Scientist: Our target is a NimA-like nitroimidazole reductase from Brucellaceae, an FMN-containing flavoprotein of the pyridoxamine 5'-phosphate oxidase superfamily.

Its sequence is: MKIRDMNEAEISAMLDTVNIGYLACALSNFPYVVPLRFVHNGGYLYALTTVGRKLDIMQINDNVCVSFTEIKAVNDWKSLVVAGKFEGILKSMDGDSLHMFAHRLLSRTPEWWEPAYTRTVLRGKERPLVPVYFRVSILQATGHATVNHE

The starting minibinder, 82 residues long, is: SELEEALGNYKEDPIKLIVYFINSIKNNEMSDEEKLRVLEALKDIAKIDPELVRDVIPRLKEIAPNDKTIQRIISELEEVLQ

Modelled complex:
Amino acid sequence: MKIRDMNEAEISAMLDTVNIGYLACALSNFPYVVPLRFVHNGGYLYALTTVGRKLDIMQINDNVCVSFTEIKAVNDWKSLVVAGKFEGILKSMDGDSLHMFAHRLLSRTPEWWEPAYTRTVLRGKERPLVPVYFRVSILQATGHATVNHE
Amino acid sequence: SELEEALGNYKEDPIKLIVYFINSIKNNEMSDEEKLRVLEALKDIAKIDPELVRDVIPRLKEIAPNDKTIQRIISELEEVLQ
């Protein structure tokens, strides 16, 4: 099995199909990694998160990394790593706002962001989540893939 | 006030003070006197968790590059971190 660099066309194509990525952020030299759903548009990865640890970290240290993988088999996979900067998106009901753009872009899979999904169980007690839109500006994207003769 | 609450609690929750500070600077919602009060708390934080304050410095440079009070704050924090 050999591993190769993905070219720009392959990286761009993979960016347009990404879904679940592993967001890495760090504070006080301690890394924190969580899975989130991302949608690529215009040099950014858009996401919805909640108020909490990852958001606090990224507001202080906006350096982030997002890892995406497509794994079909041990010898058939693609890996994409995005280095970028966190940008919080200010809430606005103005139809031309970045907030409403992010909302429309991410709402293409409505089950995950609808009000029924804005609740959590903490110590056996339900409470509402407070959603926050953000995006990651892509500074660098690098991809690796297995080499196949087909 | 929100500042008074954050300043009264930073020993237990330094991250909340820092997030408040960053957001207040971004929104131009803080006087020079208030910024200097936060500096004293940041010096205390730097003695306990210097890496946290090392993360704050480049963020301040980015969001307030032309603010002379923030420039002073950065210089004093860099001195404490030596």

Where does it sit?

Colleague: On a patch where the target's hydrophobic Leu27 and Ile60 lie among polar Ser28, Asp56, Gln59 and Asp62. The binder meets it with helices 2 and 4. All structures and outcomes here are computed predictions, judged at the interface rather than measured.

Scientist: The first round makes V19A in helix 2 and D55E in helix 4. What happens?

Colleague: The pair outperforms the start in silico and becomes the working design. Ala19 keeps valine's contacts with target Asp56 and Ile60 and adds Gln59. The longer Glu55 retains the hydrogen bond to the backbone of target Ser28 and also reaches its side chain. Some neighbouring contacts go, and either mutation could account for the gain.

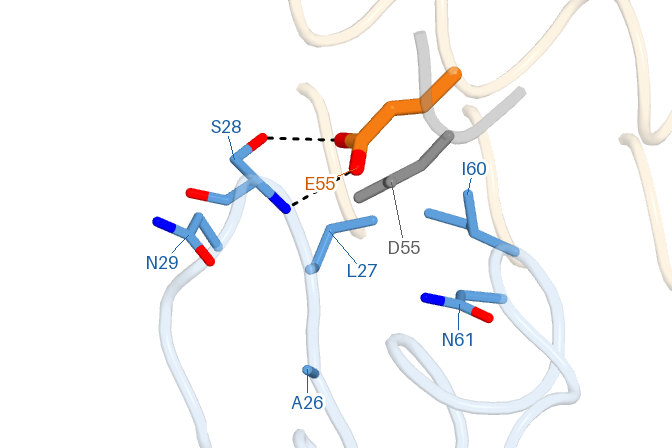
D55E near target Leu27 and Ser28, with the old side chain gray, the new one orange and target residues blue. Throughout, dashed lines are the polar contacts of just the one model drawn; the text counts only contacts that most of the models share.

Scientist: What about I48T, in helix 3?

Colleague: It performs about the same and isn't kept. Neither side chain makes a lasting contact with the target.

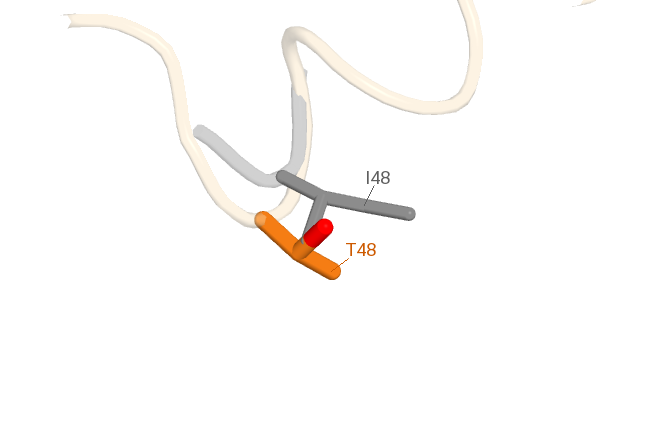
I48T, with no target residue near enough to draw.

Scientist: And I22R in helix 2 with L52Y in helix 4?

Colleague: That underperforms badly. Ile22 rests against target Gln59 and Ile60, and Leu52 against target Leu27, but the variant can't be placed reliably. Larger, more polar side chains may not fit one or both spots.

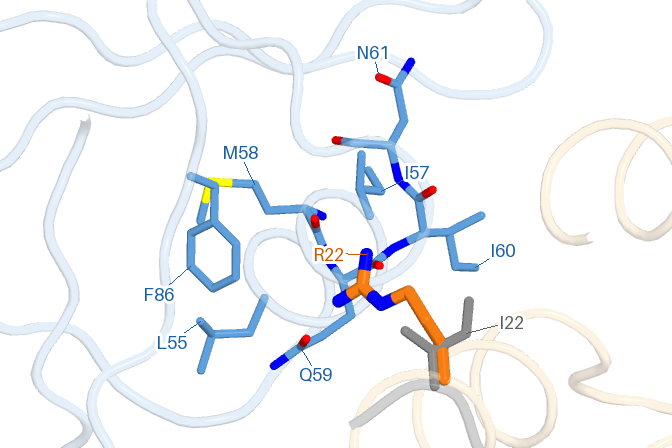
I22R overlaid on the earlier design's pose, near target Gln59 and Ile60.

Scientist: How do I18Q in helix 2 and E62D in helix 4 fare?

Colleague: They underperform. Gln18 still meets target Ile60, though a polar amide is probably a poorer partner for it than isoleucine. Binder residue 62 remains a negative charge near the target's own Asp62.

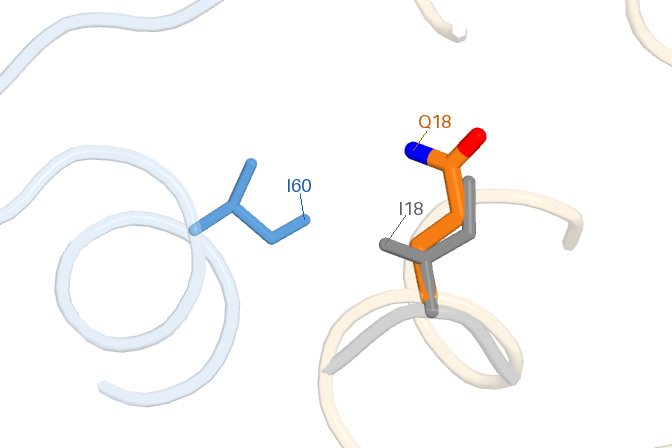
I18Q beside target Ile60.

Scientist: Suppose helix 2 takes K16E and A19V.

Colleague: The design underperforms by a wide margin. Lys16 grazes target Asp56, whereas Glu16 loses touch, perhaps repelled by it. Val19 and Asn23 lose their contacts with target Gln59, and Glu55 its bond to the side chain of target Ser28.

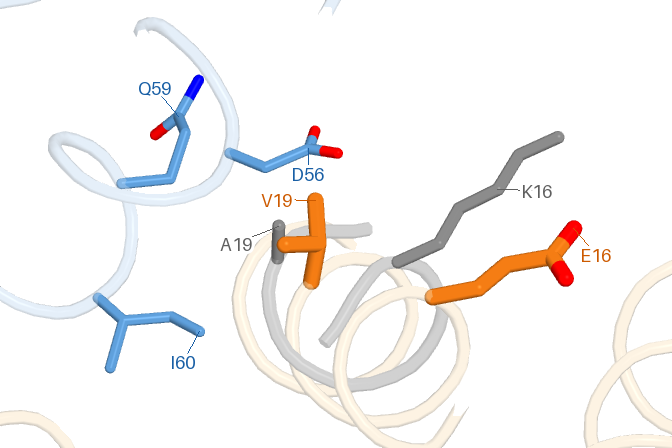
A19V and K16E with target Asp56, Gln59 and Ile60.

Scientist: What does N23K do, further along that helix?

Colleague: It outperforms the working design and is carried forward. Lys23 lies against target Gln59 without asparagine's hydrogen bond. Its long chain may pack more comfortably, but the contacts don't really explain the gain.

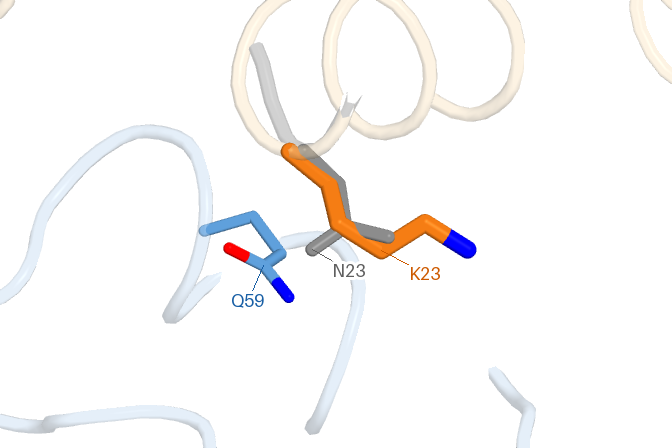
N23K beside target Gln59.

Scientist: And I15Q with K23S, both in helix 2?

Colleague: In silico, they underperform heavily. Ile15 touches target Leu27 and Arg53, while Gln15 keeps only Leu27, and the short Ser23 hardly reaches target Gln59. Binder Asp13 also loses a salt bridge to target Arg53, and Ala19 leaves target Ile60. Reduced nonpolar packing is a plausible cause.

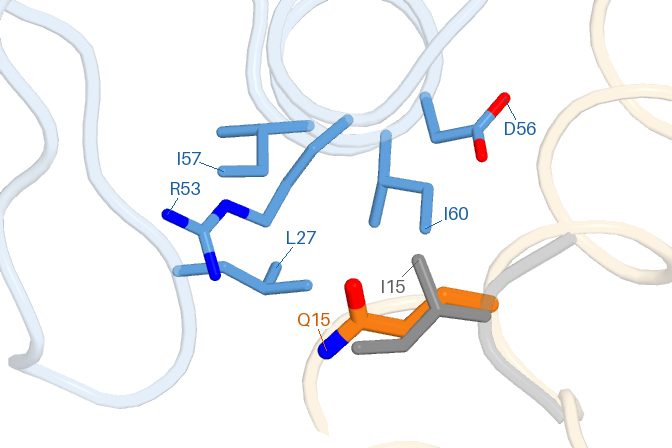
I15Q among target Leu27, Arg53, Asp56 and Ile60.

Scientist: What comes of A19R and K26S in the same helix?

Colleague: They underperform severely, with no dependable binding arrangement predicted. Ala19 nestles against target Asp56, Gln59 and Ile60, where arginine probably lacks room. Lys26 only brushes target Gln59 and Gly88, so its loss seems the lesser suspect.

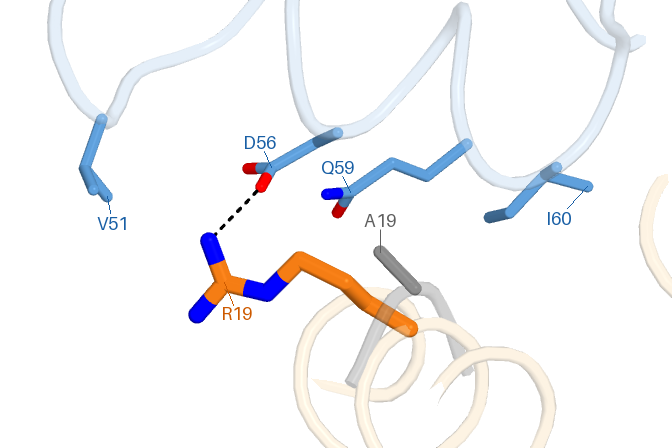
A19R with target Val51, Asp56, Gln59 and Ile60.

Scientist: This round pairs I18V with K23N. How does it compare?

Colleague: It underperforms, even though Asn23 regains its hydrogen bond to target Gln59 and binder Lys26 adds one. Val18 still touches target Ile60. Undoing N23K could explain the drop, so valine's effect is unclear.

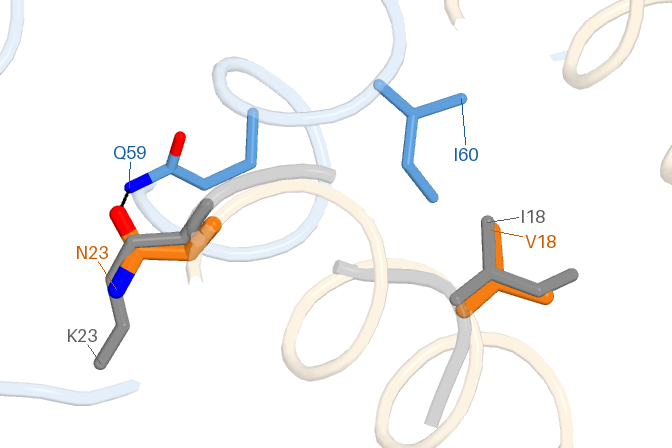
K23N and I18V beside target Gln59 and Ile60.

Scientist: And E62D alone?

Colleague: It comes out level, so the binder keeps Glu62. Shortening the acid leaves the like charge near target Asp62. That points to I18Q as the costly half of the earlier pair.

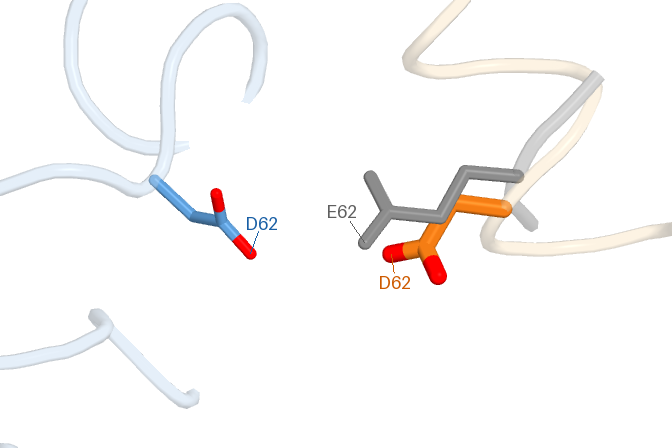
E62D opposite target Asp62.

Scientist: What about I15W in helix 2 and V56W in helix 4?

Colleague: The variant greatly underperforms and has no convincing docked position. Ile15 sits against target Leu27 and Arg53, while Val56 skims target Ile60. Tryptophan's bulk at either position may hold the surfaces apart.

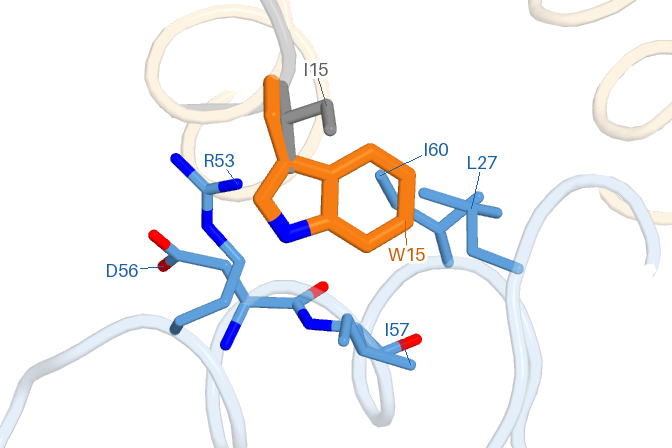
I15W overlaid on the earlier design's pose, near target Leu27, Arg53 and Ile60.

Scientist: How does helix 2 take K16G with N27L?

Colleague: That combination underperforms. Binder Leu27 packs against target Leu90, which asparagine only grazed, but Ala19 loses target Gln59. Gly16, like lysine, scarcely meets target Asp56, and its flexibility may weaken the helix.

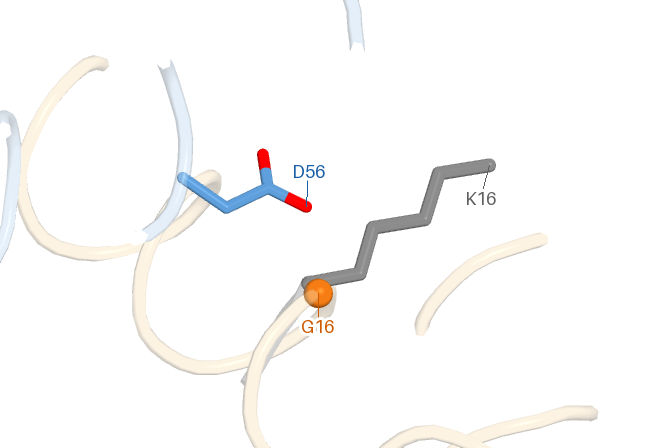
K16G near target Asp56.

Scientist: And A19G by itself?

Colleague: Glycine underperforms alanine. Packing against target Asp56, Gln59 and Ile60 fades to a light touch, although binder Ile15 picks up Asp56. Alanine's methyl group seems to fill a small space, and it generally favors a helix too.

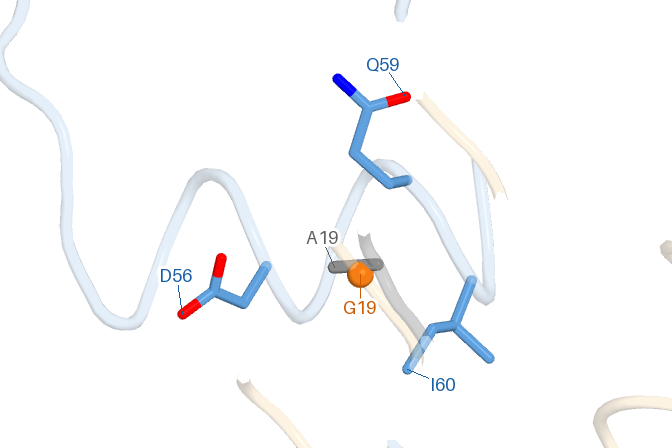
A19G facing target Asp56, Gln59 and Ile60.

Scientist: What of K16H, with E29F in the loop after helix 2?

Colleague: Together they outperform the working design in silico, and both are kept. His16 packs against target Asp56 and hydrogen-bonds to it, where lysine made only glancing contact. Phe29 gives target Leu90 a hydrophobic partner in place of a glutamate that hardly reached it. The gain comes despite binder Asp13 nearing the like-charged Asp56, and neither mutation can be credited alone.

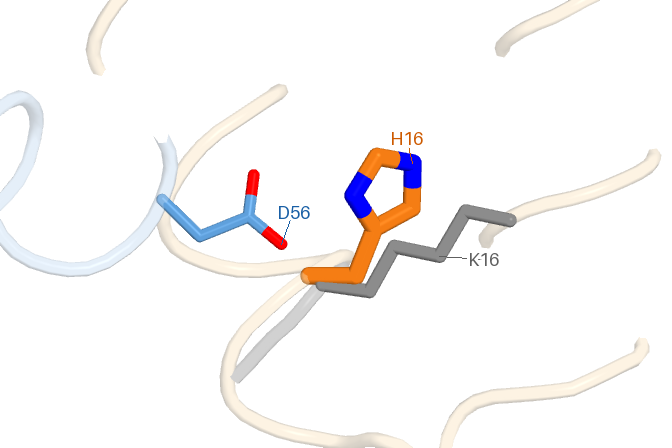
K16H beside target Asp56.

Scientist: Back in helix 4, what does E55I do?

Colleague: It underperforms. Isoleucine packs against target Leu27 and Ser28 but can't make glutamate's hydrogen bonds to that serine, which suggests they matter. Binder Leu52 also loses its packing with target Leu27, as does Arg59 with target Ile60.

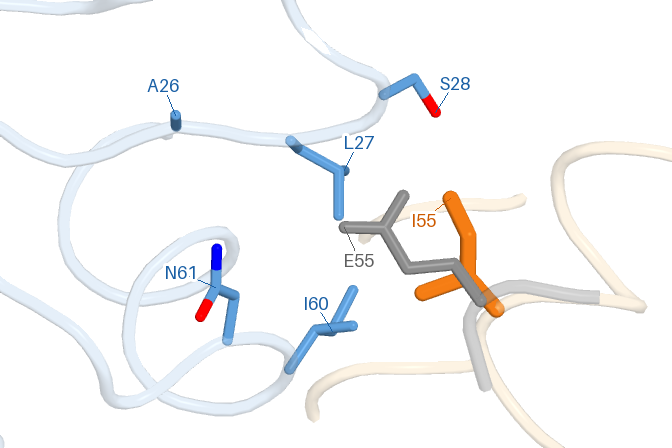
E55I near target Leu27, Ser28 and Ile60.

Scientist: And A19R paired with K26H?

Colleague: It underperforms drastically, again without a trustworthy placement. Lys26 only skims target Gln59, and A19R is common to both such rounds, so crowding at the snug Ala19 position is the likelier cause.

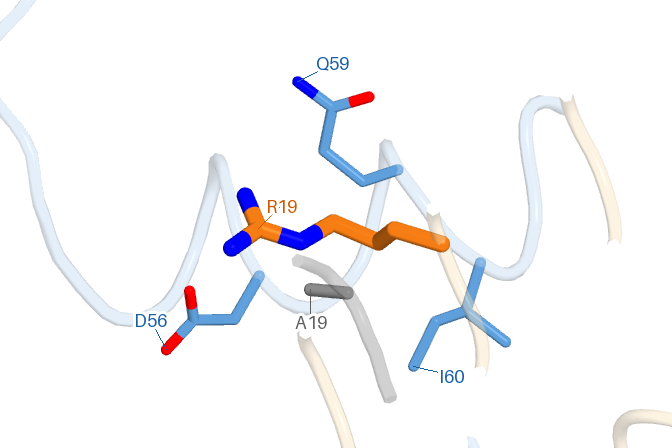
A19R with target Asp56, Gln59 and Ile60.

Scientist: How about I15H in helix 2 with R59V in helix 4?

Colleague: They underperform by a long way. Arg59 forms a salt bridge with target Asp62 and hydrogen-bonds to the target backbone at Gln59 and Ile60, whereas valine merely brushes Ile60. His15 keeps target Leu27 and adds Ile60. Losing arginine's network looks costly, though histidine may contribute.

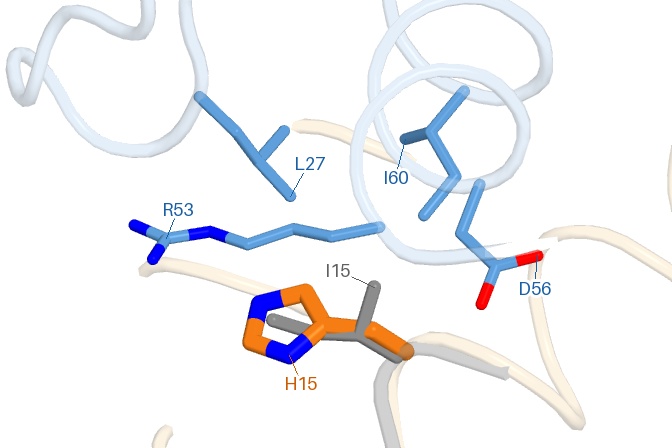
I15H among target Leu27, Arg53, Asp56 and Ile60.

Scientist: What if A19S comes with R59Y?

Colleague: The result underperforms the working design. Ser19 gains a hydrogen bond to target Asp56 but loses Gln59. Tyr59 packs against target Ile60 and Asp62 and hydrogen-bonds to the latter, which may not replace arginine's charge and backbone bonds.

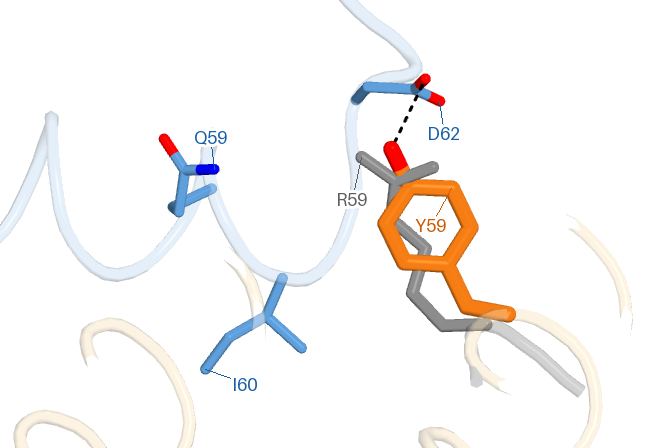
R59Y beside target Gln59, Ile60 and Asp62.

Scientist: And E51Q, in helix 4?

Colleague: It roughly ties and isn't adopted. Gln51 just reaches target Ser28, where glutamate had no stable contact, and binder Glu55 shifts its packing from target Leu27 to Ser28.

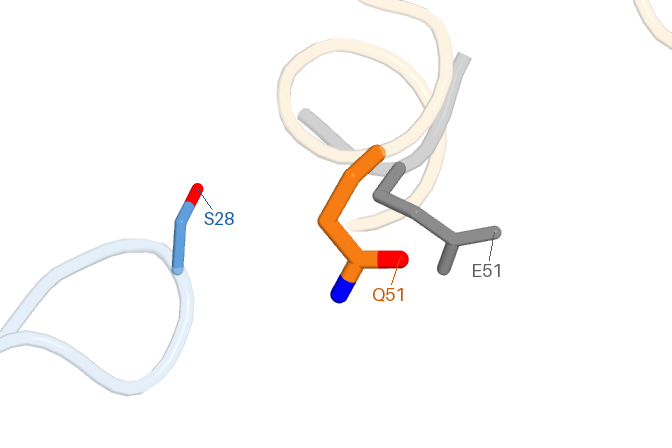
E51Q near target Ser28.

Scientist: Which design is best overall?

Colleague: The one carrying K16H, V19A, N23K, E29F and D55E. It far outperforms the start in silico, and its interface is predicted with confidence.

Its sequence is: SELEEALGNYKEDPIHLIAYFIKSIKNNFMSDEEKLRVLEALKDIAKIDPELVREVIPRLKEIAPNDKTIQRIISELEEVLQ

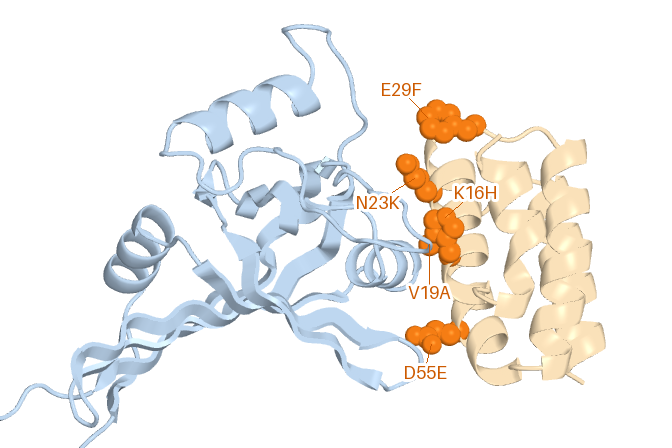
The final complex, with the target pale blue, the binder pale orange and side chains that differ from the start as orange spheres.

Scientist: So what does this target want from a binder?

Colleague: The predictions favor a close-fitting aliphatic centre: Ile15 and Leu52 on target Leu27, Ile18 and Ile22 on target Ile60, and a small Ala19 tucked beside them. Around it, they favor Glu55 bonding to target Ser28, Arg59 pairing with target Asp62 and the nearby backbone, and Lys23 lying along target Gln59. His16 on target Asp56 and Phe29 on target Leu90 are supported as a pair.

They disfavor glycine at binder position 19 and isoleucine at 55. Paired mutations also suggest avoiding arginine at 19, bulky or polar replacements in the centre, glutamate or glycine at 16, and the loss of Arg59.